Target, a 2OG-Fe dioxygenase family protein from Pseudomonadota: MSLACAQIVLDAQAVQSMGDDINKHGWAYRDGQGLAQRFNLDADSWAEFASYWDGLVLDEYMADRGTYRLRRYSEFDYRVGGSLHKLPHAPYEQARYINTLNGGVARHFLPLEDGMVEHPFFTALLSGMARVFDRAAGATCDWNIRLHPYRIVTNDAEQGKPTPEGRHRDGVDYIVMLLIRRVGITGGTTRVSNPLNKTLCEVTLANGLDMIVGDDQQIMHEVSPINSLEIGRQGHRDALVIAFTRKGG

Starting nanobody (VHH), numbered sequentially along the chain, as is the target: QVQLQESGGGLVQAGGSLRLSCTTSGRTFSDLGMSWFRQAPGEEREFVGAINMATGTIYYADSVKGRFTISRDNAKNTFYLQMNSLKTEDTAVYYCAANAAGLFTPDEEYYEYWGQGTQVTVSS

Folding the sequences together gives this model.
Amino acid sequence: MSLACAQIVLDAQAVQSMGDDINKHGWAYRDGQGLAQRFNLDADSWAEFASYWDGLVLDEYMADRGTYRLRRYSEFDYRVGGSLHKLPHAPYEQARYINTLNGGVARHFLPLEDGMVEHPFFTALLSGMARVFDRAAGATCDWNIRLHPYRIVTNDAEQGKPTPEGRHRDGVDYIVMLLIRRVGITGGTTRVSNPLNKTLCEVTLANGLDMIVGDDQQIMHEVSPINSLEIGRQGHRDALVIAFTRKGG
Amino acid sequence: QVQLQESGGGLVQAGGSLRLSCTTSGRTFSDLGMSWFRQAPGEEREFVGAINMATGTIYYADSVKGRFTISRDNAKNTFYLQMNSLKTEDTAVYYCAANAAGLFTPDEEYYEYWGQGTQVTVSS
């Protein structure tokens, strides 16, 4: 098919509605089926993108000495209308007041796999969310984008903790919390709250591409622990956390 | 598709009680995000309370906390609002609302299914 309908891109109506919701409430929720339609994303392309979670590697920096988190990390620059630019690979670091578990420690993770970065949905997701956050910010911005694919594992020996630090901020301007899949688990409920700990929304992201986005300056977030659905079986929760920060300027 | 039917509204004296019911059909009841809203004449619709079906946590607007109680009966696919110590300012049309996401929020825009409403009138 050579008709123009094959392109994976977030449509303008979705950009407008998500950006407006973030301005109005500090957060937005969108279901994965609706988002797949808004991105023009077919099931095969989604399954291919999601398959890169099978290549995540153990996070050796867990302060609780847990072995339940697999991840990678890469960093990008992007401005709407320009090209997505992968930055030279560097350690991930947060201030101590932002992350009481790992703040002040440079953490050396493997980069994202080239196939994931080259996947058409990867570019569509980052450029689409940049358009959303430009609207929320009221300006076209130069974005630094940090990519955190996570697999949280749970089994009889170890409970998986998607947010082992509990209720927190990432210390950025905007965040995307995207569910990739759930396999054989219970729990993993996302709670978004204001700084005074009033719940703004609470949902168990259940289906692939289910998404919460938020203004990290207005909201805090947490995800409850996960447990195996069935005794004797391992389960996992695959998610993508994307952090957008306005570059100096 | 989800259908919602409220019942139990009516006229009651201040200090009295009413119990509203919302019967659901069309989807698995335990998968829904369920909330009560109300709208007084000339006012915007306001959040009253909700339950997160997955966690069992119940949320109330500050104006009704301590006087109203939300409950459910999964066997009957029914969502309840028990209203005690009613005040004249509780006079409103009460709406049951649902979303297919299992999402709790006080933001009415996230609820795609609505009942027709039931009138509650509290006389002095």
């Amino acid at each position: 098919m050579s008709l123009a309908c094959a392109q994976i891109v977030l449509d303008a109506q979705a950009v407008q509605s998500m950006g407006d919701d973030i301005n109005k409430h500090g957060w937005a929720y969108r279901d994965g089926q609706g988002l797949a339609q808004r991105f023009n994303l077919d099931a095969d392309s989604w399954a291919e993108f999601a398959s890169y979670w099978d290549g995540l590697v153990l996070d050796e920096y867990m302060a609780d000495r847990g072995t339940y988190r697999l991840r990678r990390y890469s960093e990008f620059d992007y401005r709407v209308g320009g090209s997505l630019h992968k930055l030279p690979h560097a350690p991930y670091e947060q201030a101590r007041y932002i992350n009481t578990l790992n703040g002040g420690v440079a953490r050396h993770f493997l980069p994202l796999e080239d196939g994931m970065v080259e996947h058409p949905f990867f570019t569509a997701l980052l450029s689409g969310m940049a358009r959303v956050f430009d609207r929320a910010a009221g300006a076209t911005c130069d974005w630094n984008i940090r990519l955190h694919p996570y697999r949280i594992v749970t089994n009889d020996a170890e409970q998986g903790k998607p947010t082992p630090e509990g209720r927190h901020r990432d210390g950025v301007d905007y965040i995307v919390m995207l569910l990739i899949r759930r396999v054989g688990i219970t729990g993993g409920t996302t709670r978004v709250s204001n700084p005074l700990n009033k719940t703004l929304c609470e949902v168990t992201l259940a289906n692939g591409l289910d998404m919460i986005v938020g203004d990290d300056q207005q909201i805090m977030h947490e995800v409850s622990p996960i447990n195996s659905l069935e005794i004797g079986r391992q389960g996992h929760r695959d998610a993508l956390v994307i952090a957008f920060t306005r570059k100096g300027g | 598709q989800v259908q919602l039917q409220e019942s139990g509204g009516g006229l009651v004296q201040a200090g009295g009680s009413l119990r509203l019911s919302c019967t659901t059909s069309g989807r698995t009841f335990s998968d829904l995000g369920m909330s009560w809203f109300r709208q007084a004449p000339g006012e915007e619709r306001e959040f009253v309370g909700a339950i997160n079906m997955a966690t069992g946590t119940i949320y109330y607007a500050d104006s009704v906390k301590g006087r109203f109680t939300i409950s459910r009966d999964n066997a009957k696919n029914t969502f309840y609002l028990q209203m005690n110590s009613l005040k004249t300012e509780d006079t409103a049309v009460y709406y049951c609302a649902a979303n297919a996401a299992g999402l709790f929020t006080p933001d009415e825009e996230y609820y795609e299914y609505w009942g027709q409403g039931t009138q509650v009138t509290v006389s002095s």

The site joins two stretches of the target. One runs from helical D21 and H25 into a strand bearing W27, Y29 and R30; the other runs from loop residue T199 into the strand L200 to V203. The binder's CDR3 meets both, and CDR2 meets the second. All structures and outcomes here are computed predictions, and none has been confirmed by experiment.

Problem: What does L103→W do in the binder's CDR3?

Solution: The variant ranks far worse and is discarded. L103 rests against target Y29 and V203, whereas with tryptophan the binder cannot be placed reliably. The double ring is probably too bulky for this space.

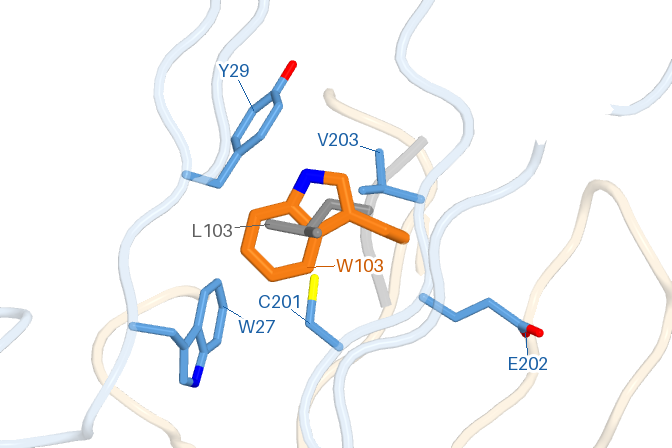
L103→W, with the old side chain in gray, the new in orange, and target W27, Y29 and C201 to V203 in blue. Here and below, any dashes link polar atoms that lie close in one sampled model; the description keeps to bonds found in a majority of the models.

Problem: How does N52→Y/A54→D in CDR2 fare?

Solution: It is a better predicted binder and becomes the baseline. N52 hydrogen-bonds to target E202; the larger tyrosine lies against T189, E202 and V203 and bonds to T204, including its backbone. D54 also bonds to T204, which alanine only grazes. Either substitution could supply the gain.

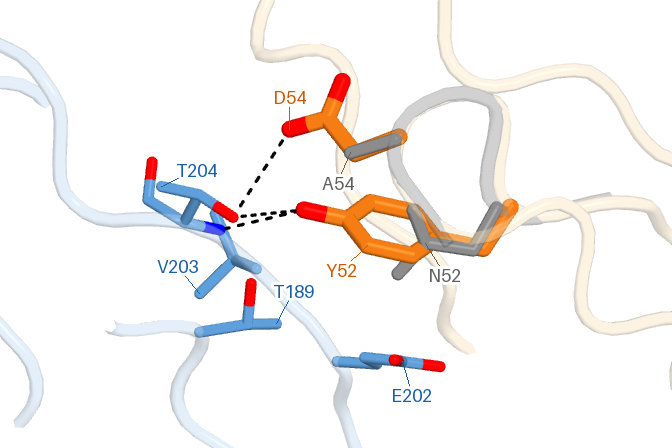
N52→Y/A54→D beside target T189, E202, V203 and T204.

Problem: What follows from D107→I in CDR3?

Solution: It is predicted to improve binding and is carried forward. Aspartate touches and hydrogen-bonds to target H25. Isoleucine gives up that bond but sits against both H25 and W27, suggesting that these rings suit a nonpolar partner. Binder E109 also no longer lies near the like-charged target D21.

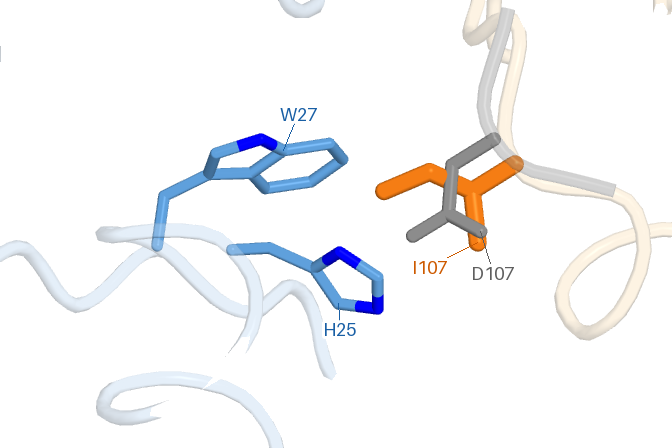
D107→I beside target H25 and W27.

Problem: What is the effect of E109→S in CDR3?

Solution: The ranking is essentially unchanged, and the baseline stands. Glutamate forms a salt bridge with target K24, while serine makes no lasting contact, so the bridge appears to contribute little.

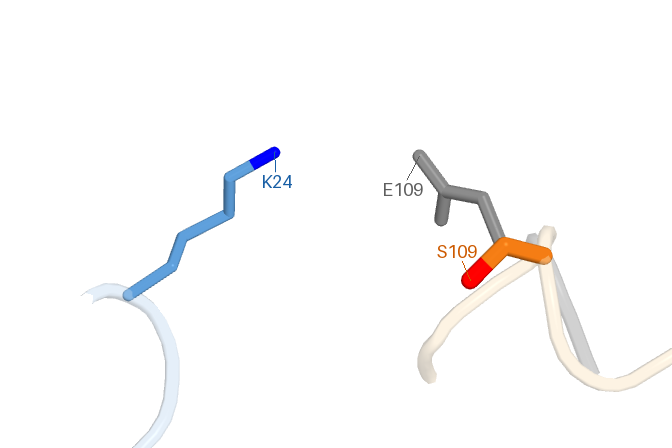
E109→S beside target K24.

Problem: How does Y52→R/E109→D, spanning CDR2 and CDR3, compare?

Solution: It ranks about level and is not adopted. Arginine's long side chain preserves tyrosine's contacts with target E202 and V203 and a bond to T204, but loses T189 and the backbone bond. D109 only brushes target K24. Elsewhere, binder D54 loses its bond to T204, and binder Y110 gains one to D21.

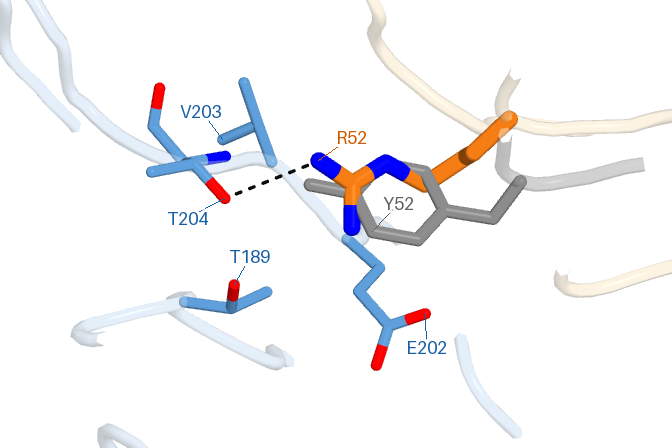
Y52→R beside target T189, E202, V203 and T204.

Problem: What happens with Y52→K/Y59→D/Y110→F?

Solution: This is a far poorer predicted binder and is dropped. K52 forms a salt bridge with target E202 but approaches the positive R191. D59 loses tyrosine's contacts with target T199 and E202. In CDR3, F110 lies against target D21, H25 and W27 but, lacking a hydroxyl, no longer bonds to R30 or the Y29 backbone. The three effects cannot be separated.

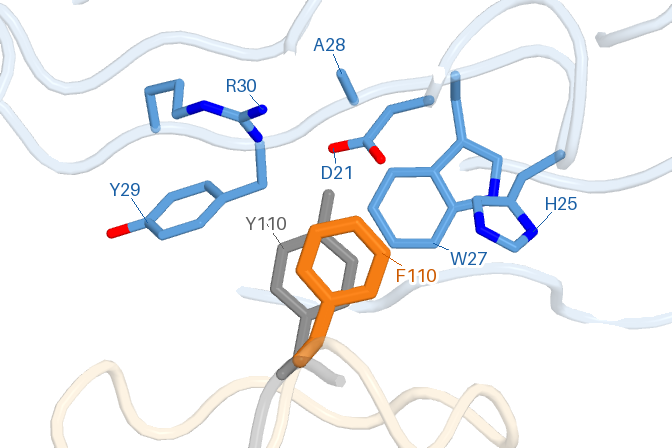
Y110→F among target D21, H25, W27, Y29 and R30.

Problem: Where does Y52→M/A101→F/T105→W rank?

Solution: It ranks far worse, so the baseline is retained. No reliable complex emerges, leaving the new contacts unknown. In the baseline's CDR3, the small A101 and T105 sit against target Y29 and W27, respectively. Large rings may crowd those spots, though replacing Y52 could also matter.

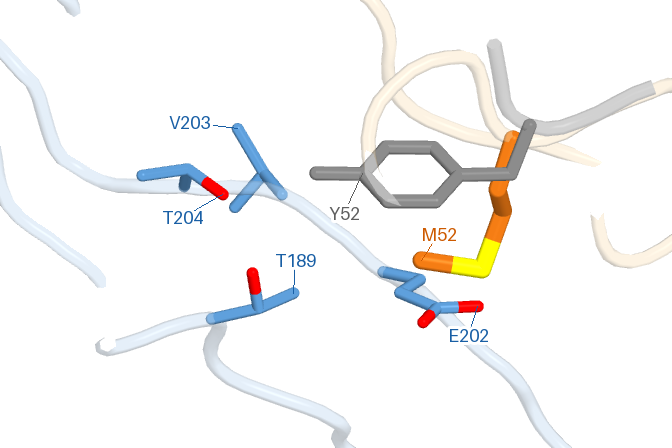
Y52→M, overlaid on the earlier design's pose, with target T189, E202, V203 and T204.

Problem: What does Y52→N/D54→Y/Y59→R do in CDR2?

Solution: It is predicted to impair binding greatly and is set aside. N52 trades tyrosine's broad contact for a bond to target E202, while Y54 touches T204 and bonds to the G187 backbone. R59 bonds to target T199 instead of E202 and nears R191. Repulsion between the arginines is one possible cause.

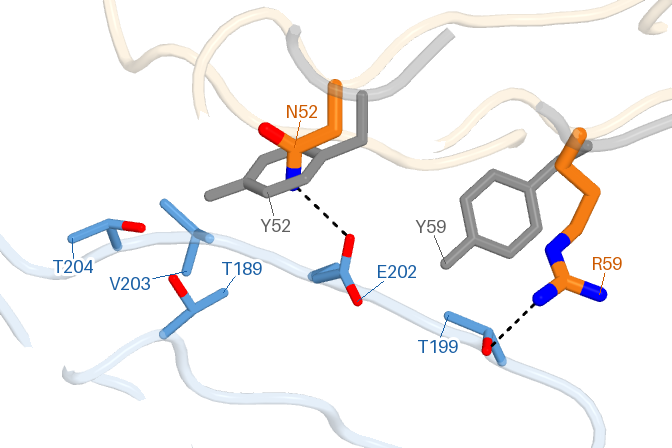
Y52→N/Y59→R with target T189, T199 and E202 to T204.

Problem: How does P106→R in CDR3 fare?

Solution: It underperforms severely in silico and is not kept. Proline grazes target L200, whereas arginine finds no stable partner. The binder shifts on the target, and its E109 loses the salt bridge to K24. In this baseline, proline's rigidity may help shape the loop.

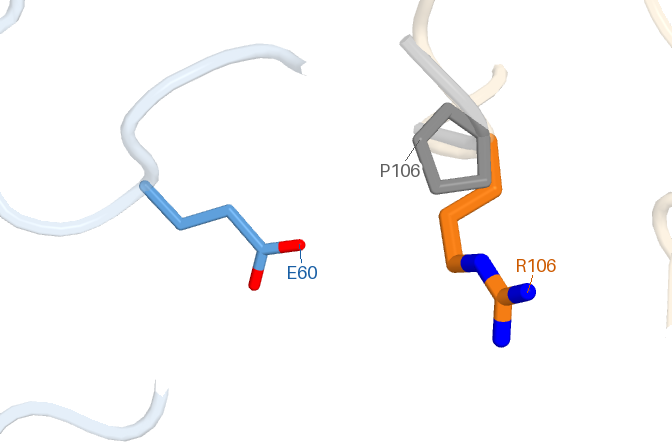
P106→R, with the old binder overlaid on the new pose, and target E60.

Problem: What comes of F104→H in CDR3?

Solution: It is predicted to destabilize the complex, so F104 stays. The backbone-to-backbone hydrogen bond with target E202 survives, but packing against T199, C201 and E202 disappears. The smaller, more polar ring seems to cover this stretch less well.

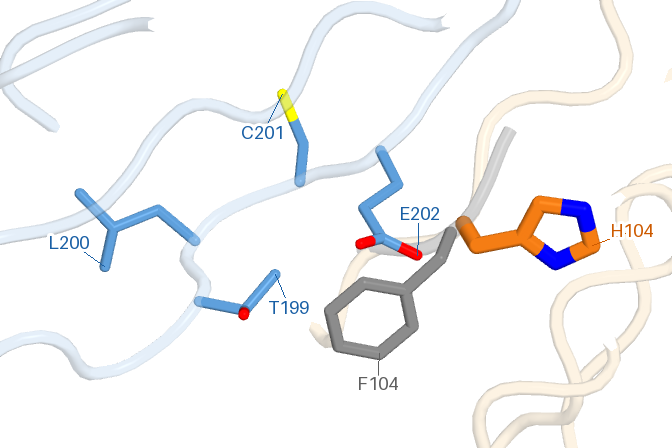
F104→H along target T199 to E202.

Problem: What is the effect of E112→Q in CDR3?

Solution: Predicted binding is about the same, and the baseline remains. Neither residue keeps contact with the target, which probably explains why removing the charge matters little.

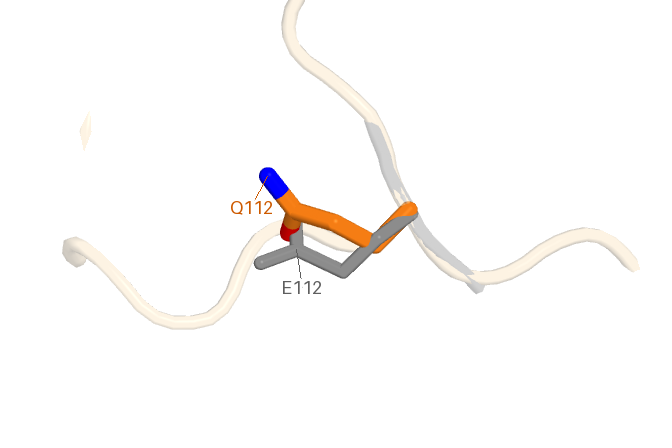
E112→Q, with no target residue near enough to draw.

Problem: How does Y59→G in CDR2 compare?

Solution: It ranks worse and is discarded. Glycine has no side chain to replace tyrosine's contact with target T199 or its bond to E202. Binder Y52 also loses its hold on T189, V203 and the T204 backbone, so Y59 may help position the loop.

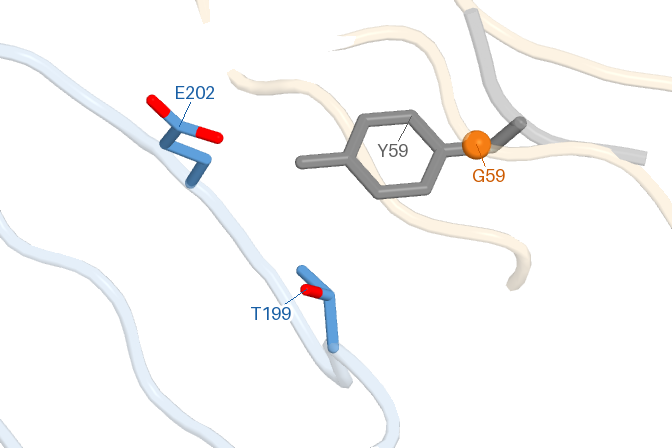
Y59→G beside target T199 and E202.

Problem: What happens with G33→L/Y52→N/P106→R, one substitution in each CDR?

Solution: It outperforms the baseline in silico and replaces it. R106 now lies against target K198, despite their like charges, and bonds to the T199 backbone. Binder Y110 gains a bond to target D21. Neither G33 nor L33 holds a target contact, N52 gives up all of tyrosine's, and D54 releases target T204. Since P106→R alone ranks far worse, its effect appears to depend on its companions, which may alter how the loops sit.

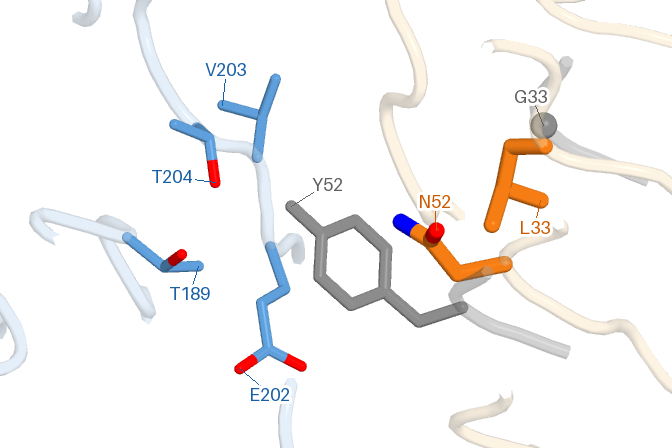
Y52→N/G33→L with target T189, E202, V203 and T204.

Problem: Where does L33→G/I107→S rank?

Solution: It ranks far worse and is dropped. Small, polar serine only skims target H25 and W27, where isoleucine packs. Position 33 makes no lasting target contact either way, and renewed CDR2 contacts with T199, E202 and T204 do not compensate. Lost packing is a plausible cause, but so is an indirect effect of removing L33.

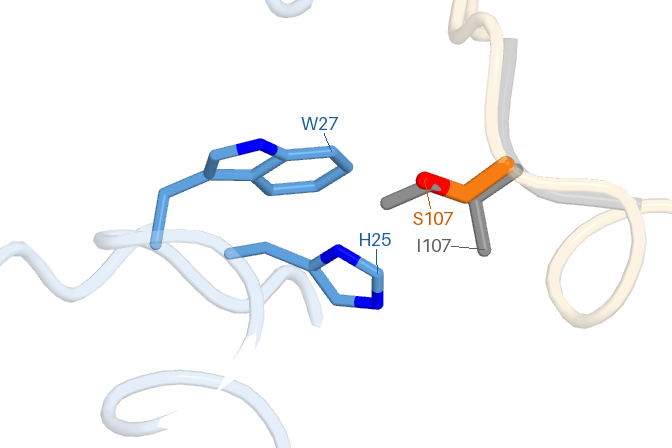
I107→S beside target H25 and W27.

Problem: What does I107→Y do?

Solution: It gives a poorer predicted binder, so isoleucine stays. Tyrosine still meets target H25 and W27, and binder E109 gains contacts with K24 and H25, but binder R106 loses K198 and the T199 backbone. The larger ring may displace its neighbor.

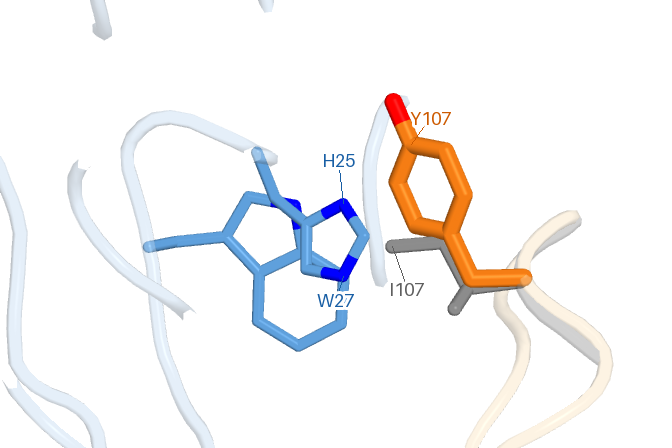
I107→Y beside target H25 and W27.

Problem: How does Y110→V in CDR3 fare?

Solution: It is predicted to destabilize the complex severely and is not adopted. Tyrosine rests on target W27 and Y29 and hydrogen-bonds to D21, R30 and the Y29 backbone. Valine keeps none of this, presumably because it lacks both the reach and the hydroxyl.

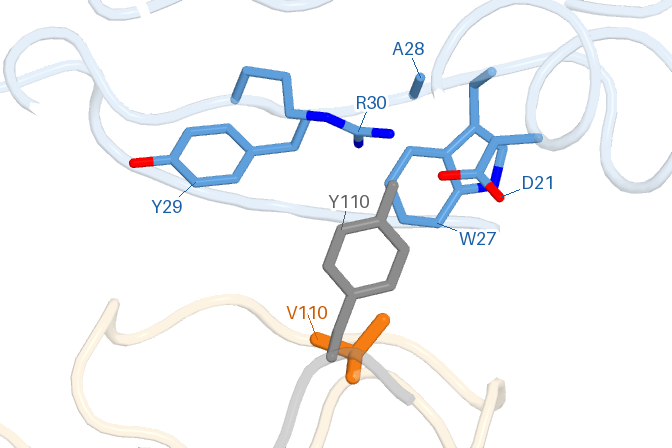
Y110→V among target D21, W27, Y29 and R30.

The best design overall carries G33→L/A54→D/P106→R/D107→I and ranks far better than the start, with a confidently modelled interface: QVQLQESGGGLVQAGGSLRLSCTTSGRTFSDLLMSWFRQAPGEEREFVGAINMDTGTIYYADSVKGRFTISRDNAKNTFYLQMNSLKTEDTAVYYCAANAAGLFTRIEEYYEYWGQGTQVTVSS

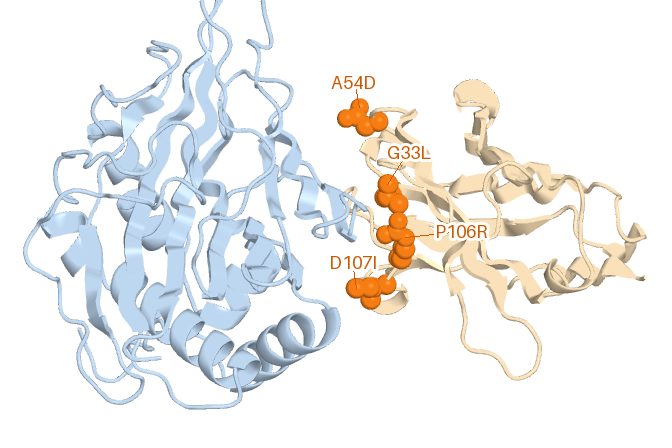
The final complex, with the target pale blue, the binder pale orange, and side chains that differ from the start as orange spheres.

The predictions favor an interface carried mainly by CDR3. Against target Y29 and the stretch from T199 to V203, they prefer leucine at binder position 103 and phenylalanine at 104, whose backbone pairs with E202. Position 107 is best served by a medium-sized nonpolar side chain against target H25 and W27, and 110 by tyrosine, which combines ring packing with hydrogen bonds. In CDR2, they favor keeping Y59 and its bond to target E202.

Arginine at 106 is favored only in the company of L33 and N52. Position 52 accepts different side chains depending on context, and the charges at 109 and 112 appear dispensable. The predictions disfavor extra bulk at 103 or 107, a more polar ring at 104, and small replacements for the tyrosines at 59 and 110. Small residues also look safer at 101 and 105, although that evidence comes only from a combined trial.